# Minibinder design review: plasmid stabilization system protein

The target is a plasmid stabilization system protein from Campylobacterales.

Target sequence: MIIKYSDRFEGEFFEVYTFIALDSIDMALKFKNELKKSIENISSMPYKNRKSTKINDDNIRELIFKTYVVPYKIEQNEIWILGIFNQNLWEL

Starting binder: QKYSKKIKKKAIALAKEELEKNSGGIFLFGSDDDDDDDDEERKHDAIMAMAVKLAKSLAKKLKAQ

The predicted pose of the binder on its target:
Amino acid sequence: MIIKYSDRFEGEFFEVYTFIALDSIDMALKFKNELKKSIENISSMPYKNRKSTKINDDNIRELIFKTYVVPYKIEQNEIWILGIFNQNLWEL
Amino acid sequence: QKYSKKIKKKAIALAKEELEKNSGGIFLFGSDDDDDDDDEERKHDAIMAMAVKLAKSLAKKLKAQ
Repeated sequence: MIIKYSDRFEGEFFEVYTFIALDSIDMALKFKNELKKSIENISSMPYKNRKSTKINDDNIRELIFKTYVVPYKIEQNEIWILGIFNQNLWEL
Repeated sequence: QKYSKKIKKKAIALAKEELEKNSGGIFLFGSDDDDDDDDEERKHDAIMAMAVKLAKSLAKKLKAQ
């Protein structure tokens, strides 16, 4: 399965990454590398992560990474990464 | 803490707008084409560094106001 990143994810990730980088570029790079590995690991067991509580679709799952939620959609040959948001801040 | 969360968020939003204008989008995770991608990773790292530098500059200006 191929992992694809939505424009929404890219923009939201930029905000999270740069917020960390303004305090420490090393911590931001570590965050990016660890997140990328966690996302790439989704393809091994795409349905193991929890279902979305906001969208009633069995193919939409949420990876929990540190304090962040990474929603994704499972399609036939692709996994789409839909966004990233802090689970303590529901309104960005 | 050097900058407040409010200043950081505004600086980041402005930096994001500037990058989207100049590069046609933000592609930090972009699809890894399975080619000789050392150059592509270096380009992404350079764009990230410029983005952080721009955001730092904007945060400085906002704090001075």

Every structure and outcome here is computed, and none is measured.

## Phenylalanine 27 to tryptophan, alanine 55 to leucine

These binder mutations are predicted to weaken binding greatly relative to the start. Originally, loop residue Phe27 grazes target Glu10, while Ala55 in helix 2 brushes target Thr18 and Leu22. The larger side chains may not fit, but this design yields no reliable complex to inspect.

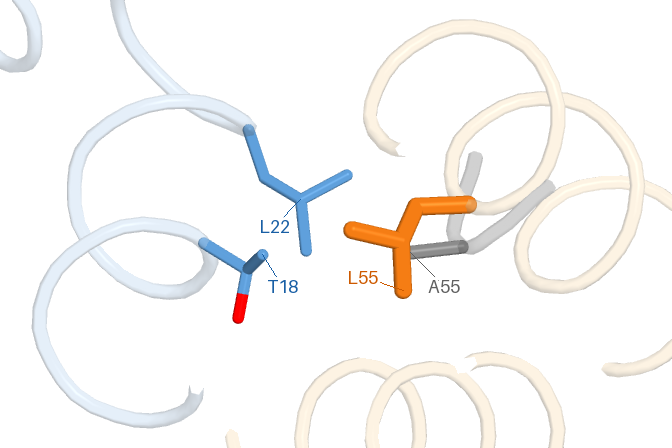
Alanine 55 to leucine beside target Thr18 and Leu22, with the old side chain gray, the new one orange and target residues blue. These views use one predicted model apiece and draw its polar contacts as dashes; the text counts only contacts that most of the models share.

## Alanine 15 to leucine, leucine 19 to valine, phenylalanine 29 to tyrosine, alanine 55 to glutamine

Predicted binding again weakens sharply, and the binder's placement is uncertain. In the starting design, Ala15 and Leu19 of helix 1 face target Phe14, and the loop's Phe29 sits among target Tyr5, Phe9, Phe13 and Leu35. A hydroxyl could be costly in that nonpolar pocket, though any of these mutations may be responsible.

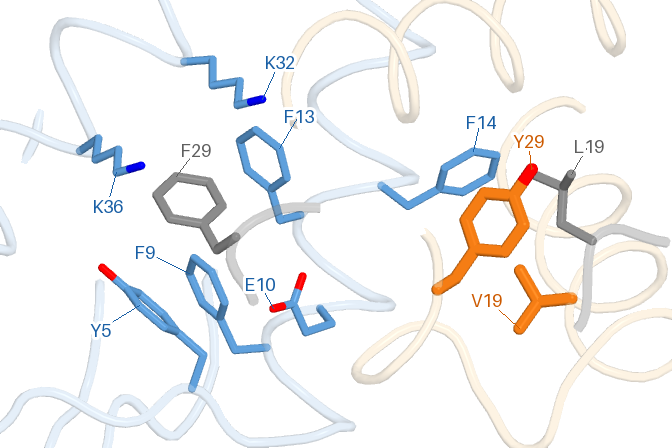
Phenylalanine 29 to tyrosine and leucine 19 to valine, overlaid on the earlier pose near target Phe9, Phe13 and Phe14.

## Aspartate 32 to glutamate, methionine 48 to alanine

This pair is predicted to strengthen binding and becomes the running best. In helix 2, the smaller Ala48 still meets target Tyr17, while binder Phe27 now rests against target Glu10. Loop position 32 has no lasting contact with either side chain. Trimming the methionine may let the binder settle closer, but neither mutation is tested alone.

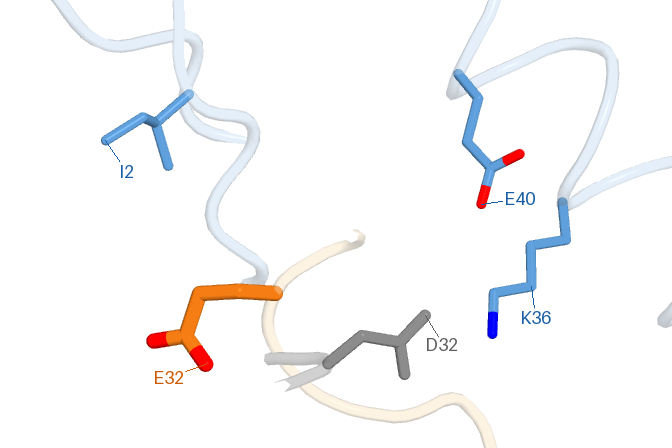
Aspartate 32 to glutamate, with target Ile2, Lys36 and Glu40.

## Leucine 19 to alanine, isoleucine 26 to threonine

Binding is predicted to weaken markedly against the running best. Binder Leu19 and the loop's Ile26 both cover target Phe14. Alanine no longer reaches the ring, and threonine touches it with a smaller, more polar side chain, suggesting that this ring needs hydrophobic cover.

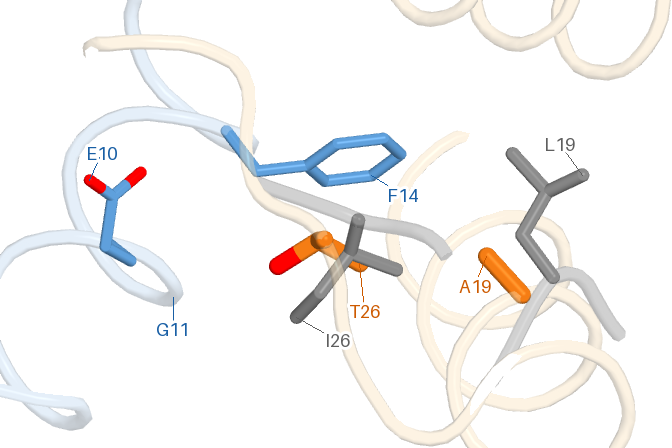
Isoleucine 26 to threonine and leucine 19 to alanine near target Glu10, Gly11 and Phe14.

## Phenylalanine 27 to isoleucine, alanine 55 to proline

The prediction is a severe weakening of binding, with no dependable bound structure. In the running best, Phe27 leans on target Glu10 and Ala55 on target Leu22. Proline lacks the backbone hydrogen a helix needs, so it may distort helix 2, although the lost ring could also matter.

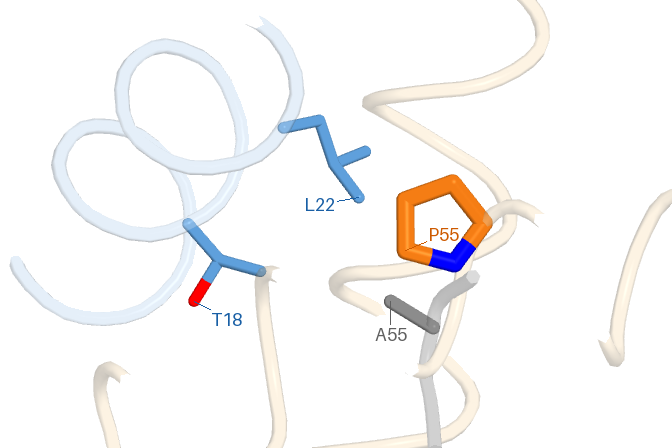
Alanine 55 to proline, overlaid on the earlier pose beside target Thr18 and Leu22.

## Leucine 28 to arginine, glutamate 41 to asparagine

Together these are predicted to weaken binding. The loop's Leu28 lies against target Phe13, Phe14 and Tyr17, with backbone hydrogen bonds to target Glu10 and Lys32. Arginine only skims target Asp7 and Glu10, and binder Phe27 takes over the aromatic patch, which presumably suits a charge poorly. Position 41 in helix 2 stays off the interface.

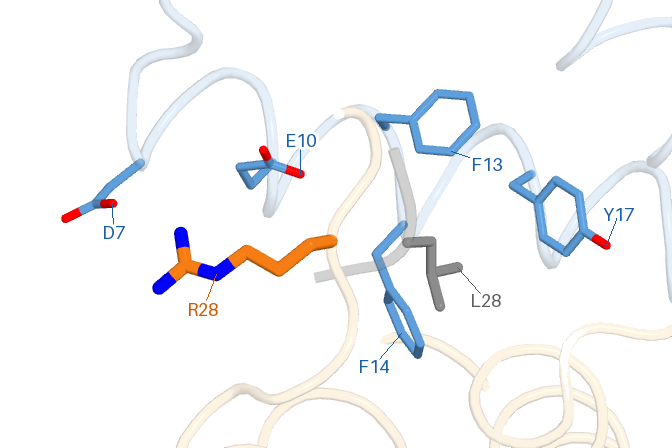
Leucine 28 to arginine, with target Asp7, Glu10, Phe13, Phe14 and Tyr17.

## Lysine 9 to leucine, phenylalanine 27 to arginine, histidine 44 to glutamine, alanine 51 to leucine

This design is predicted to weaken binding substantially. Arg27 forms salt bridges with target Asp7 and Glu10, Leu9 meets target Phe19, and Gln44 loses a faint contact with target Lys32. Leu51 still touches target Phe14, but binder Leu19 and Ile26 leave it. Extra bulk at 51 may displace them, at a cost the salt bridges do not repay.

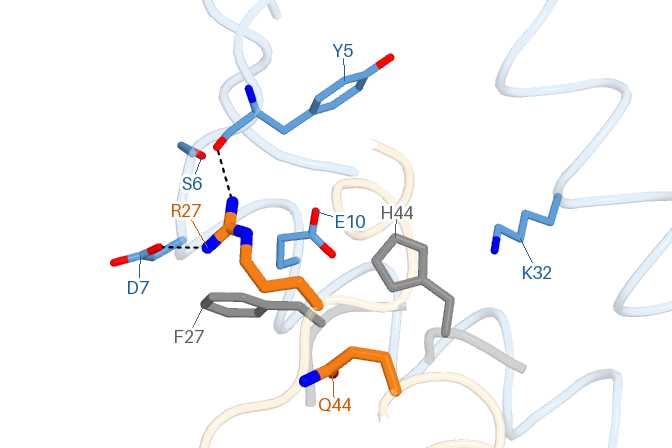
Phenylalanine 27 to arginine and histidine 44 to glutamine, with target Tyr5, Asp7, Glu10 and Lys32.

## Alanine 48 to aspartate, alanine 55 to asparagine

Modelled binding weakens greatly, and no trustworthy complex emerges. These helix 2 alanines face target Tyr17 and Leu22, respectively. Polar replacements would probably shed water there without finding good hydrogen-bond partners.

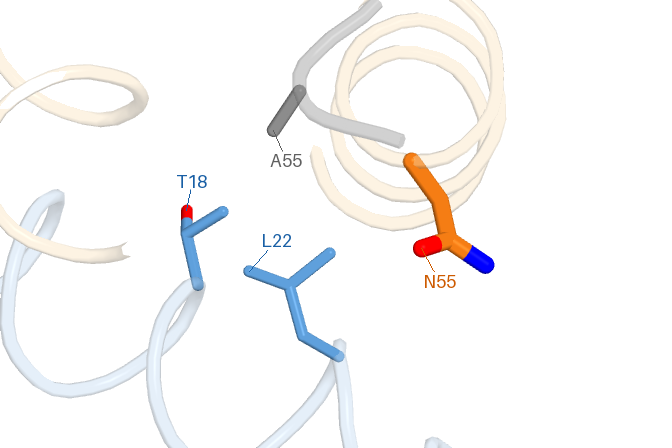
Alanine 55 to asparagine, superimposed on the earlier pose near target Thr18 and Leu22.

## Leucine 19 to glycine, isoleucine 26 to methionine

A large weakening of binding is predicted, and the binder cannot be placed reliably. Both original side chains contact target Phe14. Glycine removes one entirely and may loosen helix 1, while methionine makes the other more flexible.

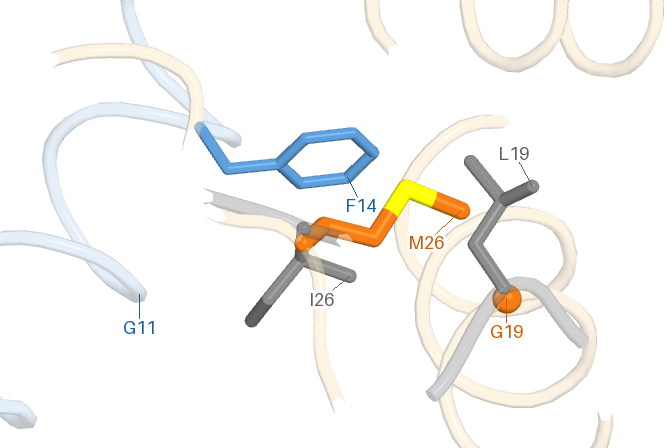
Isoleucine 26 to methionine and leucine 19 to glycine beside target Gly11 and Phe14.

## Isoleucine 26 to methionine, phenylalanine 29 to histidine

These mutations are predicted to weaken binding considerably. Met26 touches target Phe14 and Tyr17, but His29 leaves the pocket that phenylalanine fills and merely brushes target Tyr5. The binder shifts, and its Leu28 loses target Phe13. Histidine is plausibly too polar for this pocket.

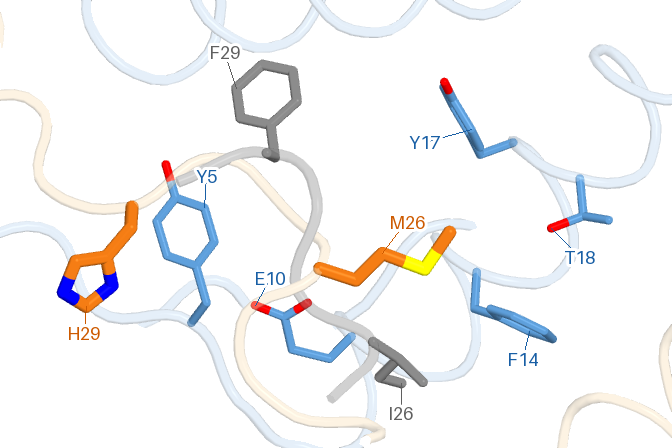
Phenylalanine 29 to histidine and isoleucine 26 to methionine near target Tyr5, Phe14 and Tyr17, with the old binder overlaid on the new pose.

## Glutamate 41 to aspartate, histidine 44 to asparagine

Predicted binding weakens with this helix 2 pair. Direct contacts explain little, since only His44 even grazes the target, at Lys32. Binder Ala48 does lose target Tyr17, perhaps because both replacements are poorer helix formers.

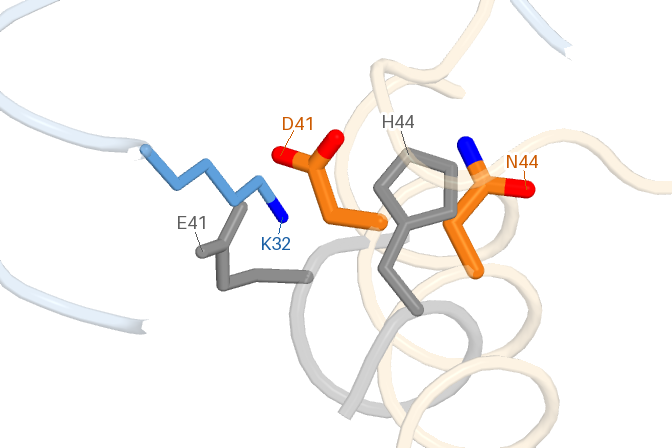
Histidine 44 to asparagine and glutamate 41 to aspartate, with target Lys32.

## Isoleucine 12 to phenylalanine, glutamate 41 to valine, alanine 51 to valine, lysine 56 to tyrosine

Binding is predicted to weaken drastically, leaving no credible bound arrangement. In the running best, Ile12 of helix 1 nestles among target Phe14, Glu15, Thr18, Phe19 and Leu22. Binder Ala51 meets target Phe14, and binder Lys56 meets target Leu22. Bulkier residues may crowd these sites, but their effects cannot be separated.

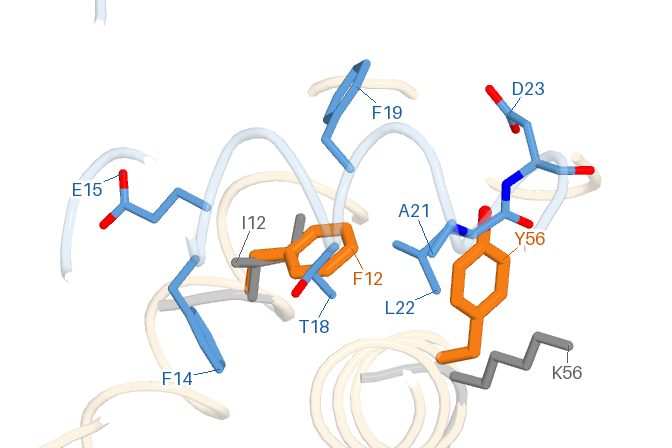
Isoleucine 12 to phenylalanine and lysine 56 to tyrosine, overlaid on the earlier pose near target Thr18, Phe19 and Leu22.

## Phenylalanine 29 to leucine, serine 31 to asparagine

The loop mutations are predicted to weaken binding. Leu29 keeps the pocket's aromatic contacts but loses target Leu35 and Ile39, suggesting that it fills the space less fully. Asn31 gains a hydrogen bond to the backbone of target Tyr5, while binder Leu28 loses its bond to target Lys32.

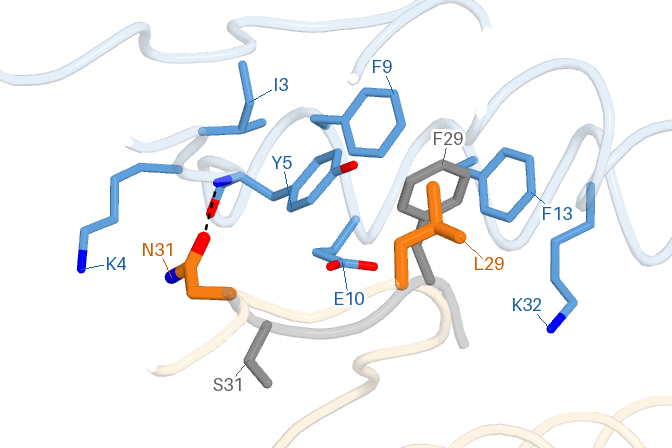
Phenylalanine 29 to leucine and serine 31 to asparagine, with target Lys4, Tyr5, Phe9 and Phe13.

## Lysine 9 to leucine, isoleucine 12 to valine

This helix 1 pair is predicted to strengthen binding, and both mutations join the running best. Leu9 rests on target Phe19, which lysine hardly reaches. Val12 keeps target Glu15, Thr18 and Phe19 while giving up Phe14 and Leu22. A better nonpolar fit around Phe19 is a reasonable explanation, though the credit belongs to the pair.

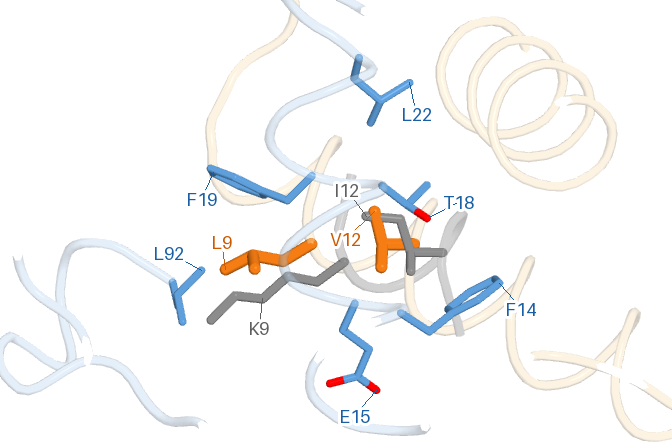
Isoleucine 12 to valine and lysine 9 to leucine, with target Phe14, Glu15, Thr18, Phe19 and Leu22.

## Glutamate 32 to arginine, alanine 51 to glycine, valine 52 to leucine, alanine 55 to glutamate

Computed binding weakens steeply, with no reliable placement. In the running best, Glu32 forms a salt bridge with target Lys36, which arginine would be expected to repel. Binder positions 51, 52 and 55 touch target Phe14, Ile25 and Leu22, respectively. Added flexibility, bulk and charge could each disturb that nonpolar face.

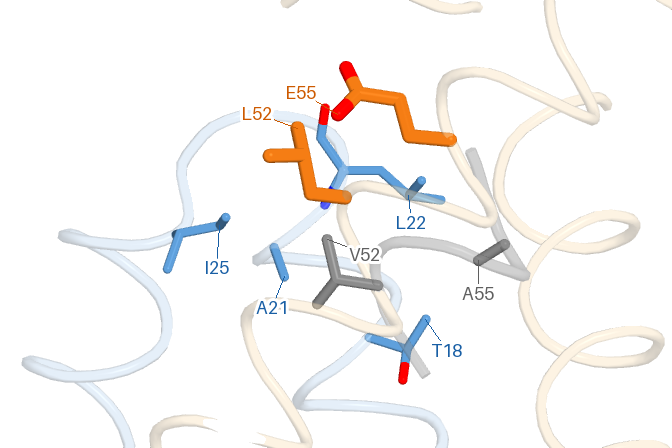
Valine 52 to leucine and alanine 55 to glutamate near target Thr18, Ala21, Leu22 and Ile25.

## Isoleucine 26 to leucine, lysine 63 to glutamate

Here binding is predicted to weaken, for reasons the contacts do not reveal. Leu26 meets target Phe14 as isoleucine does, and position 63 in helix 2 has no persistent target contact in either design.

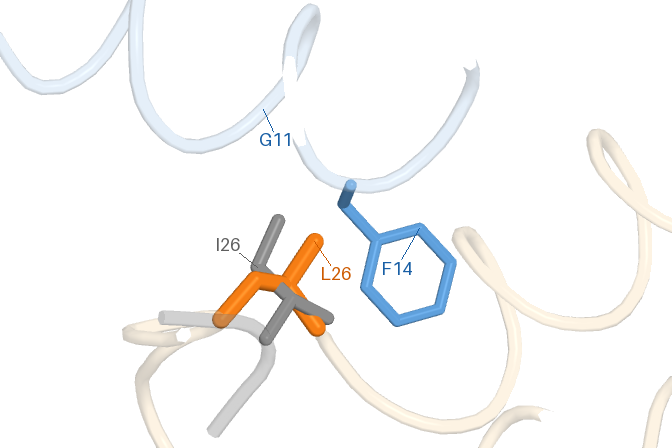
Isoleucine 26 to leucine beside target Gly11 and Phe14.

## Lysine 5 to arginine, glycine 25 to asparagine, glycine 30 to proline, serine 31 to histidine

The combination is predicted to strengthen binding and becomes the running best. In the loop, Pro30 lies against target Lys32 and Lys36, and His31 keeps serine's contact with target Tyr5 while adding a hydrogen bond to Glu10. Arg5 stays on target Phe19, and Asn25 remains off the interface. Binder residues 28 to 30 lose their backbone hydrogen bonds to the target, so the new contacts and a stiffer loop may more than compensate.

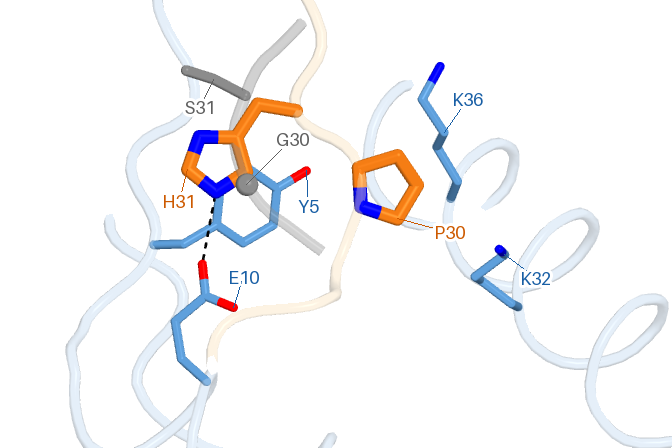
Glycine 30 to proline and serine 31 to histidine near target Tyr5, Glu10, Lys32 and Lys36, with the old binder overlaid on the new pose.

## Phenylalanine 27 to arginine, histidine 31 to asparagine

This design is predicted to weaken binding greatly. Arg27 again forms salt bridges with target Asp7 and Glu10, and the loop regains backbone bonds to Glu10. However, Asn31 loses histidine's hydrogen bond and only grazes target Tyr5, while Pro30 leaves target Lys32. Close packing appears to matter more here than additional polar bonds.

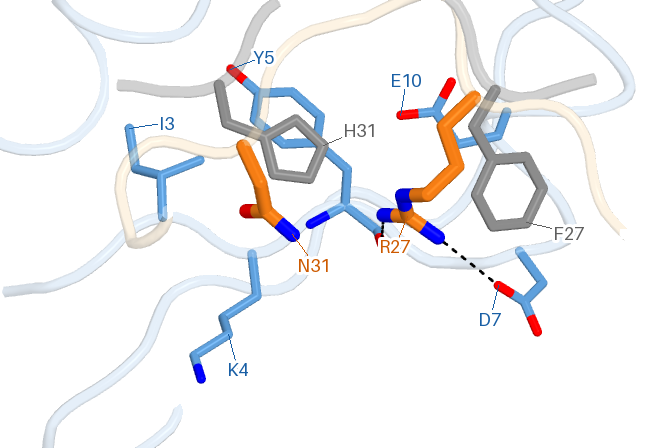
Phenylalanine 27 to arginine and histidine 31 to asparagine, with target Tyr5, Asp7 and Glu10.

## The best design and what the target favors

Best design overall: QKYSRKIKLKAVALAKEELEKNSGNIFLFPHEDDDDDDDEERKHDAIAAMAVKLAKSLAKKLKAQ

It carries Arg5, Leu9, Val12, Asn25, Pro30, His31, Glu32 and Ala48, which together are predicted to strengthen binding greatly over the start. Its interface is modelled with confidence.

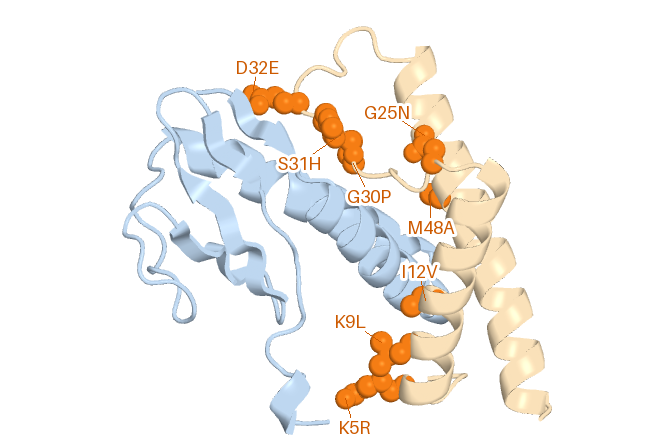
The final complex, with the target pale blue, the binder pale orange and side chains that differ from the start as orange spheres.

The predictions favor hydrophobic cover for the target's aromatic residues. In the binder's loop, that means phenylalanine at 29 for the pocket around target Phe9 and Phe13, and leucine at 28 against target Phe13, Phe14 and Tyr17, with Pro30 and His31 alongside. Binder Leu19 and Ile26 cover target Phe14, and binder Leu9 and Val12 cover target Phe19. Binder Lys8 and Lys16 add salt bridges to target Asp23 and Glu15, though neither lysine is varied.

On helix 2, the predictions favor alanine at 48, 51 and 55. They disfavor designs that replace Ala51 or Ala55, shrink Leu19, put polar residues at 28 or 29, or replace Phe27, even to gain salt bridges. Every design combines mutations, so each of these single-position preferences remains an inference.